Substitutions in a nanobody against a SnoaL-like domain-containing protein

The target is a SnoaL-like domain-containing protein.

Target sequence: MTASTLADQYFATWNAADADRRAELIASTWTADATFQDPSFEATGPDELNKLIGAAQQLFPGLSFVRVGNIDEHHGYLRWTWHLKAEGQEPVAGGTDIVILAADGKIQKLIGFHDFAPAH

Starting nanobody, numbered sequentially along its chain: QVQLQESGGGLVQPGGSLRLSCAASGYTSNIVATNWVRQAPGEGREWVSGIEIFFGIRYYADSVKGRFTIARDNVKNTLYLLMDSLKSDDTAVYYCARTGVGDDGKLRIDYWGQGTQVTVSS

Structure prediction before any mutation:
């Protein structure tokens, strides 16, 4: 699986409204023991991740997570940047993810950073 | 156990201002937003404003946009509602409340405080 295909599946997961569809994408994209951590949340395993992503979708109606720019890759690490935005509008948030791949090419760990977000 | 305590309510004339505070103690990992909700006499509860915890994006009901400002102080673990240009129909008990994620994956407003009375009276 290419880095581009993996990234496409990752962002498709964040943008999929149907929980069963998200579960399929998670199973094909993440290892069973994978972890997600960003400044605000963490999730371990597919059920926690699916619940977290579903919560984000309910909080951000009309917005999508969109990858921007290139994917950097070396030694089984990926780095990509994303925006949260409505179609045709300025992004409301954005971040950069560091992705650690397992030997089978699935995501074993994702560490997220925010590049911009609204002030408190 | 999370506990929420509102303060800052009172009697104010139309056009006046108030600042509500909500002190939070305790902890839960299922919280994804924090909110102000109000209940006028004889009415159901009306969501007023919220801050989602992912990015700090703020949301307002149409009835309060441009008049109310929500803010959060993470150091003090305190949520605020600055209310300007108050009208008589803003009279209500104001609650702070948190949005959690249920076992079914749906968001629900949970963990309610006791409320603080705001009365706007000419």
């Amino acid at each position: 699986m290419t880095a581009s295909t993996l990234a496409d599946q990752y962002f498709a997961t964040w943008n999929a409204a149907d929980a069963d569809r998200r579960a399929e994408l998670i199973a094909s994209t993440w290892t069973a023991d994978a972890t997600f951590q960003d400044p605000s949340f963490e999730a371990t395993g597919p059920d926690e991740l699916n619940k977290l992503i579903g919560a984000a979708q309910q909080l951000f109606p009309g917005l999508s997570f969109v990858r921007v720019g290139n994917i950097d890759e070396h030694h089984g690490y990926l780095r990509w940047t994303w925006h949260l935005k409505a179609e045709g509008q300025e992004p409301v948030a954005g971040g950069t993810d560091i992705v650690i791949l397992a030997a089978d090419g699935k995501i074993q760990k994702l560490i997220g950073f925010h590049d911009f977000a609204p002030a408190h | 156990q999370v506990q929420l305590q509102e303060s800052g309510g009172g009697l104010v004339q139309p056009g006046g201002s108030l600042r509500l505070s909500c002190a939070a103690s305790g902890y839960t990992s299922n919280i994804v937003a924090t909110n102000w909700v109000r209940q006028a006499p004889g009415e159901g509860r009306e969501w007023v404003s919220g801050i989602e915890i992912f990015f700090g994006i703020r949301y307002y009901a149409d009835s309060v946009k441009g008049r109310f400002t929500i803010a959060r102080d993470n150091v003090k673990n305190t949520l605020y509602l600055l209310m300007d240009s108050l009208k008589s129909d803003d009279t209500a008990v104001y609650y702070c409340a948190r949005t959690g994620v249920g076992d079914d994956g749906k968001l629900r407003i949970d963990y309610w405080g006791q409320g603080t009375q705001v009365t706007v009276s000419s």

All structures and binding outcomes here are predicted from models of the complex, not measured.

Q: How does F54M/D103Q/L107Y compare with the starting design, the first parent?

A: It brings a large predicted loss. The binder's Phe54 lies against target Phe41, Leu52, Ala56, Leu59 and Phe60. Methionine gives up Leu52, Ala56 and Leu59, and the backbone hydrogen bonds to target Ser40 disappear. Gln103 loses the salt bridge to target Lys51, and Tyr107 the backbone hydrogen bond to target Gln58. Any of these could contribute.

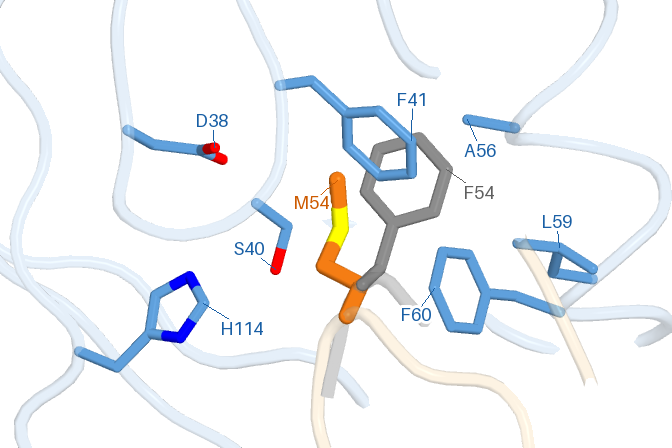
F54M, with the old side chain in gray, the new one in orange, and target residues including Phe41, Leu59 and Phe60 in blue. Each close-up shows one of several predicted models, with close polar atoms joined by dashes; the text goes by what most predictions agree on, which may be fewer bonds.

Q: What does F55Q/I57V do?

A: The variant ranks far lower. The binder's Phe55 sits among target Phe60, Trp82, Leu84, Ala93 and His114, a largely hydrophobic pocket that probably suits a polar amide poorly. Glutamine instead hydrogen-bonds to the backbone of target Leu59. The shorter Val57 loses target Phe60 and Pro118, and the nanobody shifts position.

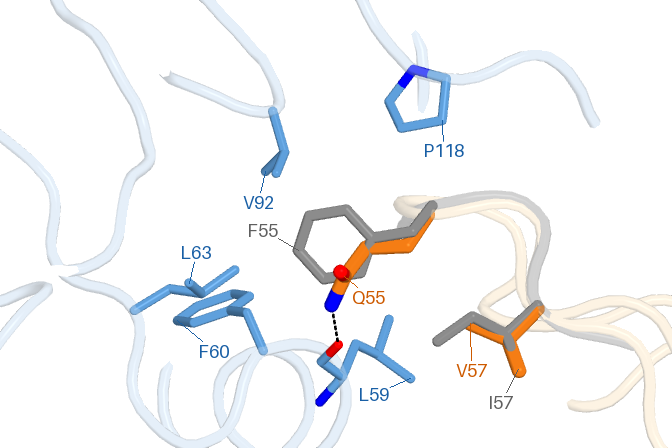
F55Q/I57V near target Leu59, Phe60 and Pro118, with the old binder laid onto the new pose.

Q: How does G102R/L107W fare?

A: The predicted effect is strongly negative. In the parent's CDR3, Gly102 makes a backbone hydrogen bond to target Lys51, and Leu107 rests on the target's helical residues Ala55, Gln58 and Leu59. Larger side chains may crowd this surface, but the variant cannot be placed reliably, so its contacts are unknown.

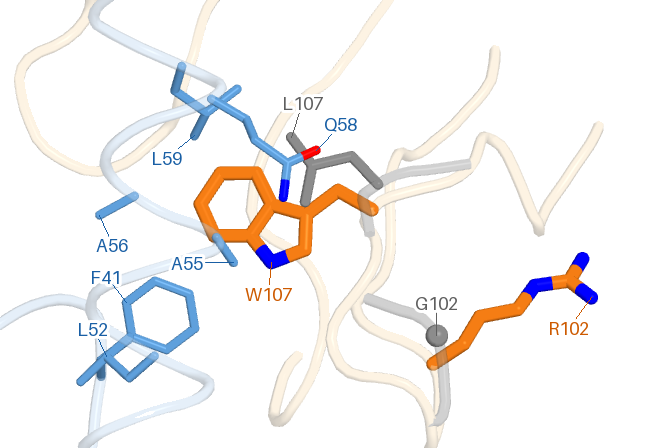
G102R/L107W with target residues including Ala55, Gln58 and Leu59.

Q: What happens with F55Y/Y59S?

A: It ranks about level with the parent, which is retained. Tyr55 keeps the pocket contacts of phenylalanine and also touches target Phe65, while Ser59 drops a hydrogen bond to the backbone of target Leu59. The pocket seems to accept either ring, though opposing effects could be cancelling.

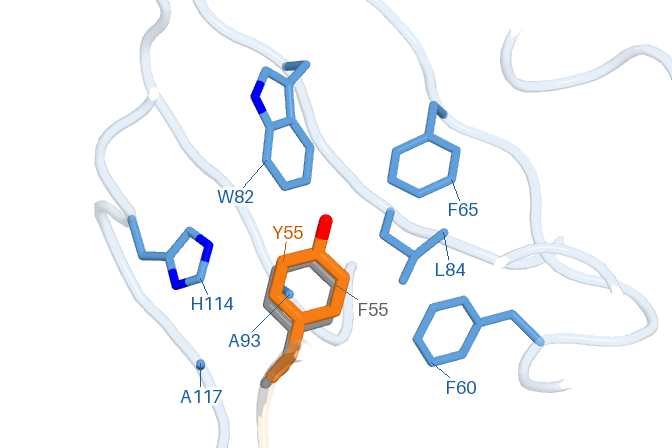
F55Y among target Phe60, Phe65, Trp82, Leu84 and His114.

Q: What comes of E52D/V101I?

A: A predicted gain makes this variant the new parent. The shorter Asp52 keeps target Phe60 but leaves Leu59. Ile101 meets target Ala55, where valine met Lys51, and the binder's Asp103 adds a backbone hydrogen bond to that lysine. A closer fit of CDR3 along the helix is plausible, although neither substitution is tested alone.

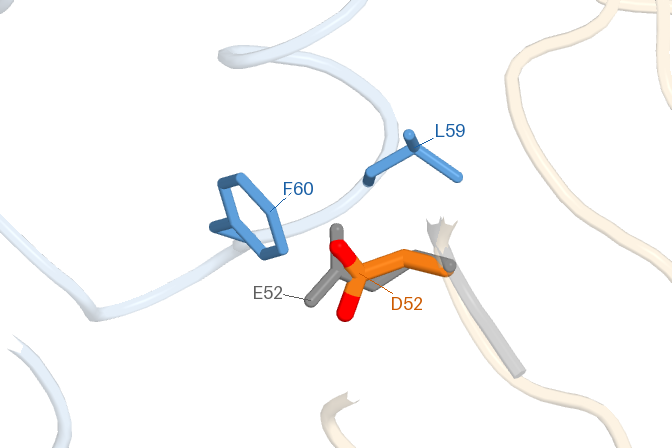
E52D beside target Leu59 and Phe60.

Q: Where does V32E/I53Q/I57M rank?

A: It falls far below the parent in silico. Gln53 and Met57 preserve the contacts of the isoleucines they replace, but Glu32 loses valine's hold on target Phe41 and Leu59. Placing a charge beside these hydrophobic residues is a likely cost, though the other substitutions may share the blame.

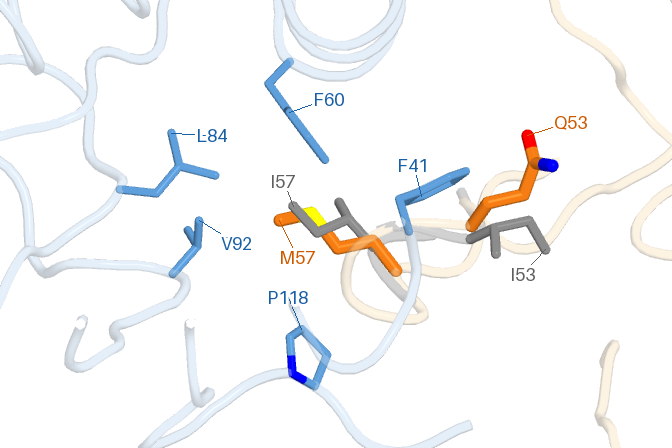
I53Q/I57M with target Phe41, Phe60, Val92 and Pro118.

Q: What is the effect of V32M/L107Y?

A: This variant is much less likely to bind, by the model. The parent's Val32 and Leu107 both touch target Leu59, and bulkier replacements may not fit around it. No dependable arrangement of the complex emerges to check that idea.

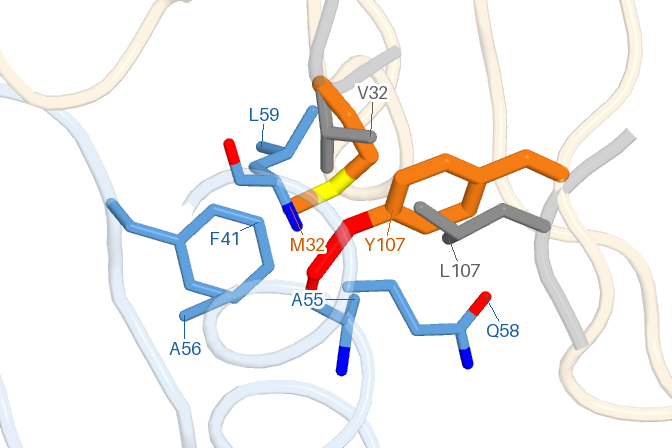
V32M/L107Y near target Phe41, Ala55, Gln58 and Leu59.

Q: How about I53L/K106L?

A: It outperforms the parent in silico, and both substitutions carry forward. Like isoleucine, Leu53 lies against target Phe41 and makes a backbone hydrogen bond to target Ser40. Leu106 only grazes target Gln58, as lysine does. The contacts do not explain the gain.

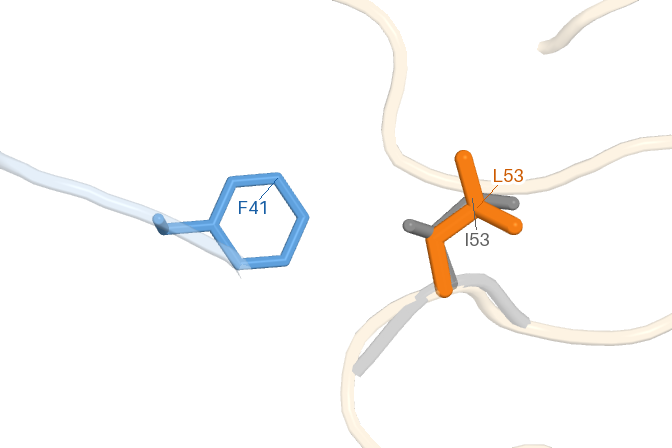
I53L beside target Phe41.

Q: What does D52L/L107T change?

A: The result is a large predicted loss. Thr107 adds a hydrogen bond to target Gln58 but no longer nestles against Gln58 or Leu59, so lost hydrophobic cover may outweigh the polar contact. Leu52 reaches target Leu59 and the binder's Phe55 gains target Ala117 and Pro118, while its Arg58 loses hydrogen bonds to the backbone of target Ala119 and His120.

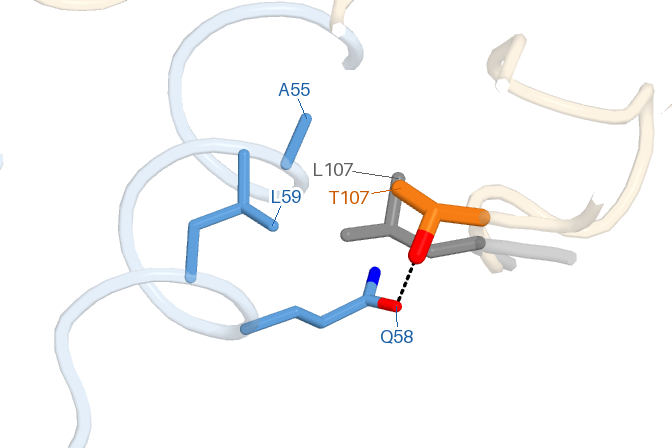
L107T with target Ala55, Gln58 and Leu59.

Q: How does F54V/L107G compare?

A: It underperforms by a wide margin in silico. Val54 does not reach target Leu52, Ala55, Ala56 or Leu59, and Gly107 retains only its backbone hydrogen bond to target Gln58. The binder's Leu53 also parts from target Ser40 and Phe41. Both smaller residues probably leave hydrophobic surface on the helix uncovered.

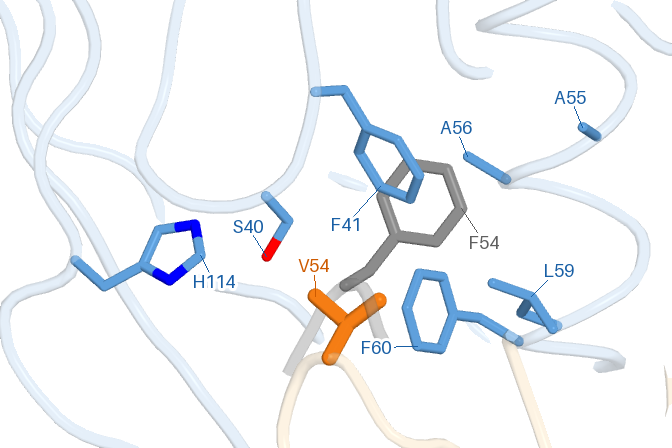
F54V among target Ser40, Phe41, Ala56, Leu59 and Phe60.

Q: What follows from T28A/I57F/G100V?

A: The predicted effect is positive, and all three substitutions join the parent. Phe57 keeps target Phe60, Val92 and Pro118 and extends to Leu84, although the binder's Tyr59 loses its hydrogen bond to target Leu59. Binder positions 28 and 100 make no lasting contact before or after. Fuller packing by the ring is a reasonable explanation, but indirect effects of the other two remain possible.

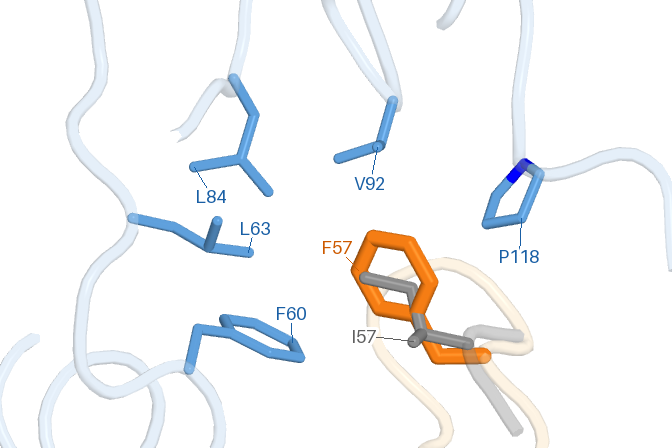
I57F with target Phe60, Leu84, Val92 and Pro118.

Q: How does F55S/R58S perform?

A: It ranks far lower. Serine is too small to replace the binder's Phe55 in the pocket around target Trp82, and R58S removes a side chain that leans on target His120. An emptied pocket is the likelier cause, but the model gives no trustworthy placement for this variant.

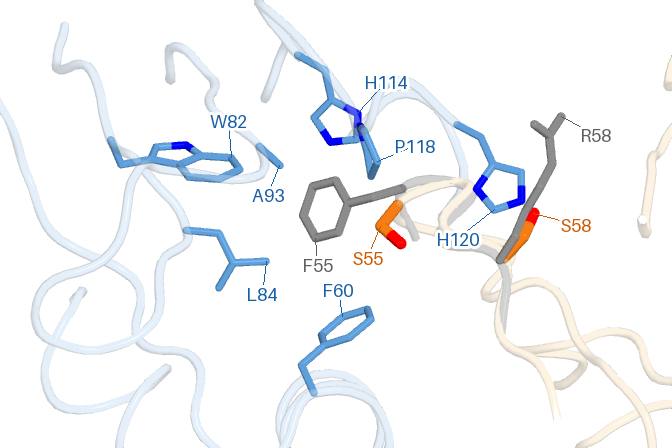
F55S/R58S laid onto the earlier design's pose, near target Phe60, Trp82, His114 and His120.

Q: What about D52E/R58T?

A: The prediction is essentially unchanged, and the parent stays. Glu52 regains target Leu59 alongside Phe60, and Thr58 touches target His120 as arginine does. Either acidic residue seems acceptable at binder position 52, which hints that V101I matters more in the earlier E52D/V101I gain.

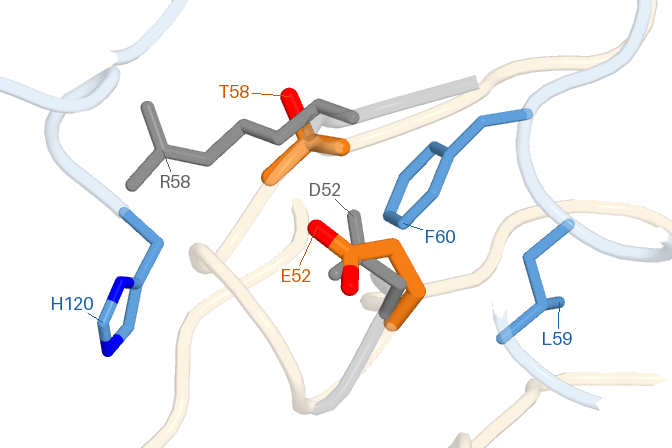
D52E/R58T with target Leu59, Phe60 and His120.

Q: What results from D52R/F54W/F57L?

A: The model finds it far less likely to bind. Trp54 keeps most of phenylalanine's contacts and hydrogen-bonds to target Asp38, but Leu57 loses target Leu84 and Val92. Arg52 reverses a charge beside target Leu59 and Phe60. The binder's Phe55 and Ile101 also slip from target Phe65 and Lys51, respectively. Crowding, charge and lost packing cannot be separated here.

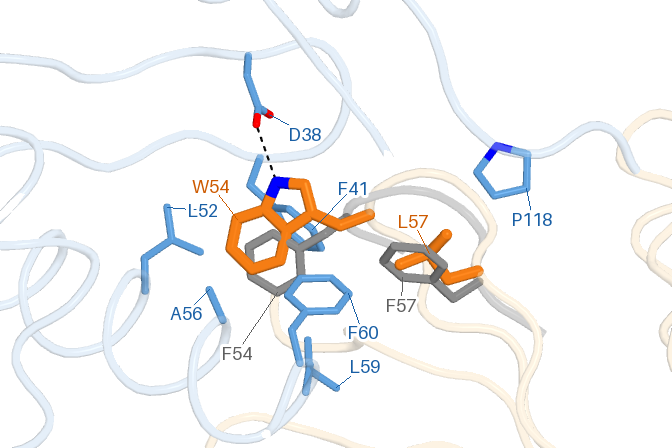
F54W/F57L near target Asp38, Phe41, Phe60 and Pro118.

Q: Where does D52L/F57V/R58N land?

A: The predicted loss is large. Val57 touches target Pro118 and His120 but gives up Phe60, Leu84 and Val92, and the binder's Phe55 trades target Phe65 for Pro118. Asn58 keeps target His120. Losing the ring at 57 probably hurts, and Leu52 may too: it adds contact with target Leu59, yet both variants carrying it rank far lower.

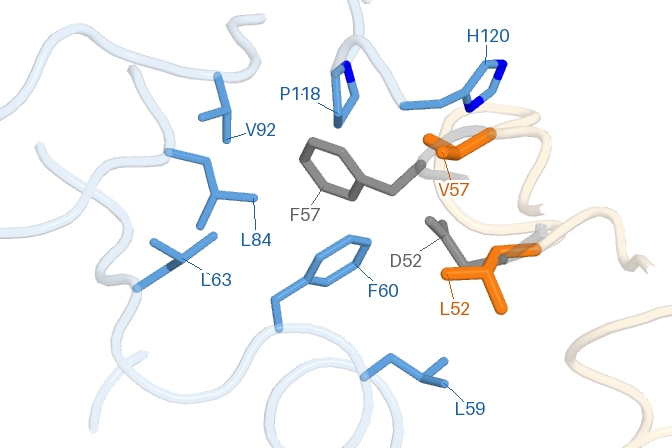
D52L/F57V with target Leu59, Phe60, Leu84, Val92 and Pro118.

Q: What does R58T/R108E do?

A: The predicted effect is about neutral, so neither substitution is kept. Thr58 here has no stable contact with target His120, and binder position 108 makes no steady contact with either charge. The binder's Arg58 therefore appears dispensable in this parent.

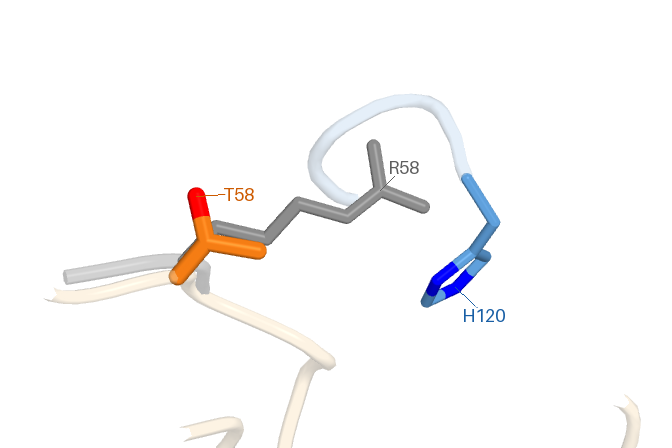
R58T beside target His120.

The best design carries T28A/E52D/I53L/I57F/G100V/V101I/K106L. It ranks far higher than the start, and its interface is predicted with confidence.

Final sequence: QVQLQESGGGLVQPGGSLRLSCAASGYASNIVATNWVRQAPGEGREWVSGIDLFFGFRYYADSVKGRFTIARDNVKNTLYLLMDSLKSDDTAVYYCARTVIGDDGLLRIDYWGQGTQVTVSS

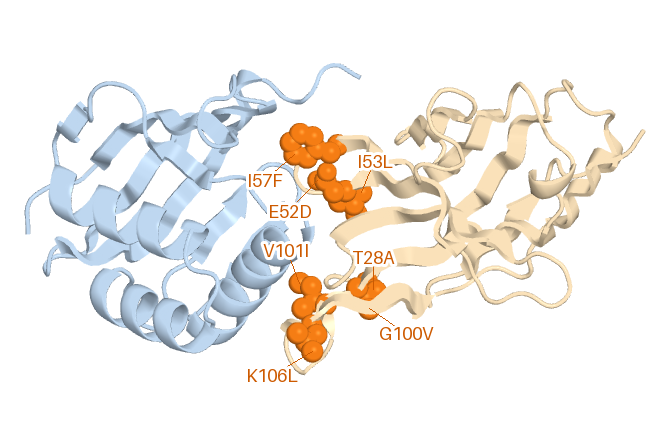
The final complex, with the target in pale blue, the binder in pale orange and side chains that differ from the start as orange spheres.

Against this target, the predictions favor an aromatic CDR2: Phe54 between target Phe41 and the helix bearing Leu59, phenylalanine or tyrosine at 55 in the pocket around target Trp82, and Phe57 against target Phe60, Leu84, Val92 and Pro118. Around these rings they favor aliphatic binder residues, namely Val32, Leu53, Ile101 and Leu107, with backbone hydrogen bonds to target Ser40, Lys51 and Gln58. Binder position 52 does best with aspartate or glutamate, while 58 and 59 appear more forgiving.

The predictions disfavor small or polar nonaromatic residues at binder position 55, valine or leucine at 57, leucine or arginine at 52, charge or extra bulk at 32, and every replacement tried for Phe54 or Leu107. Because every variant combines substitutions, each of these preferences is an inference.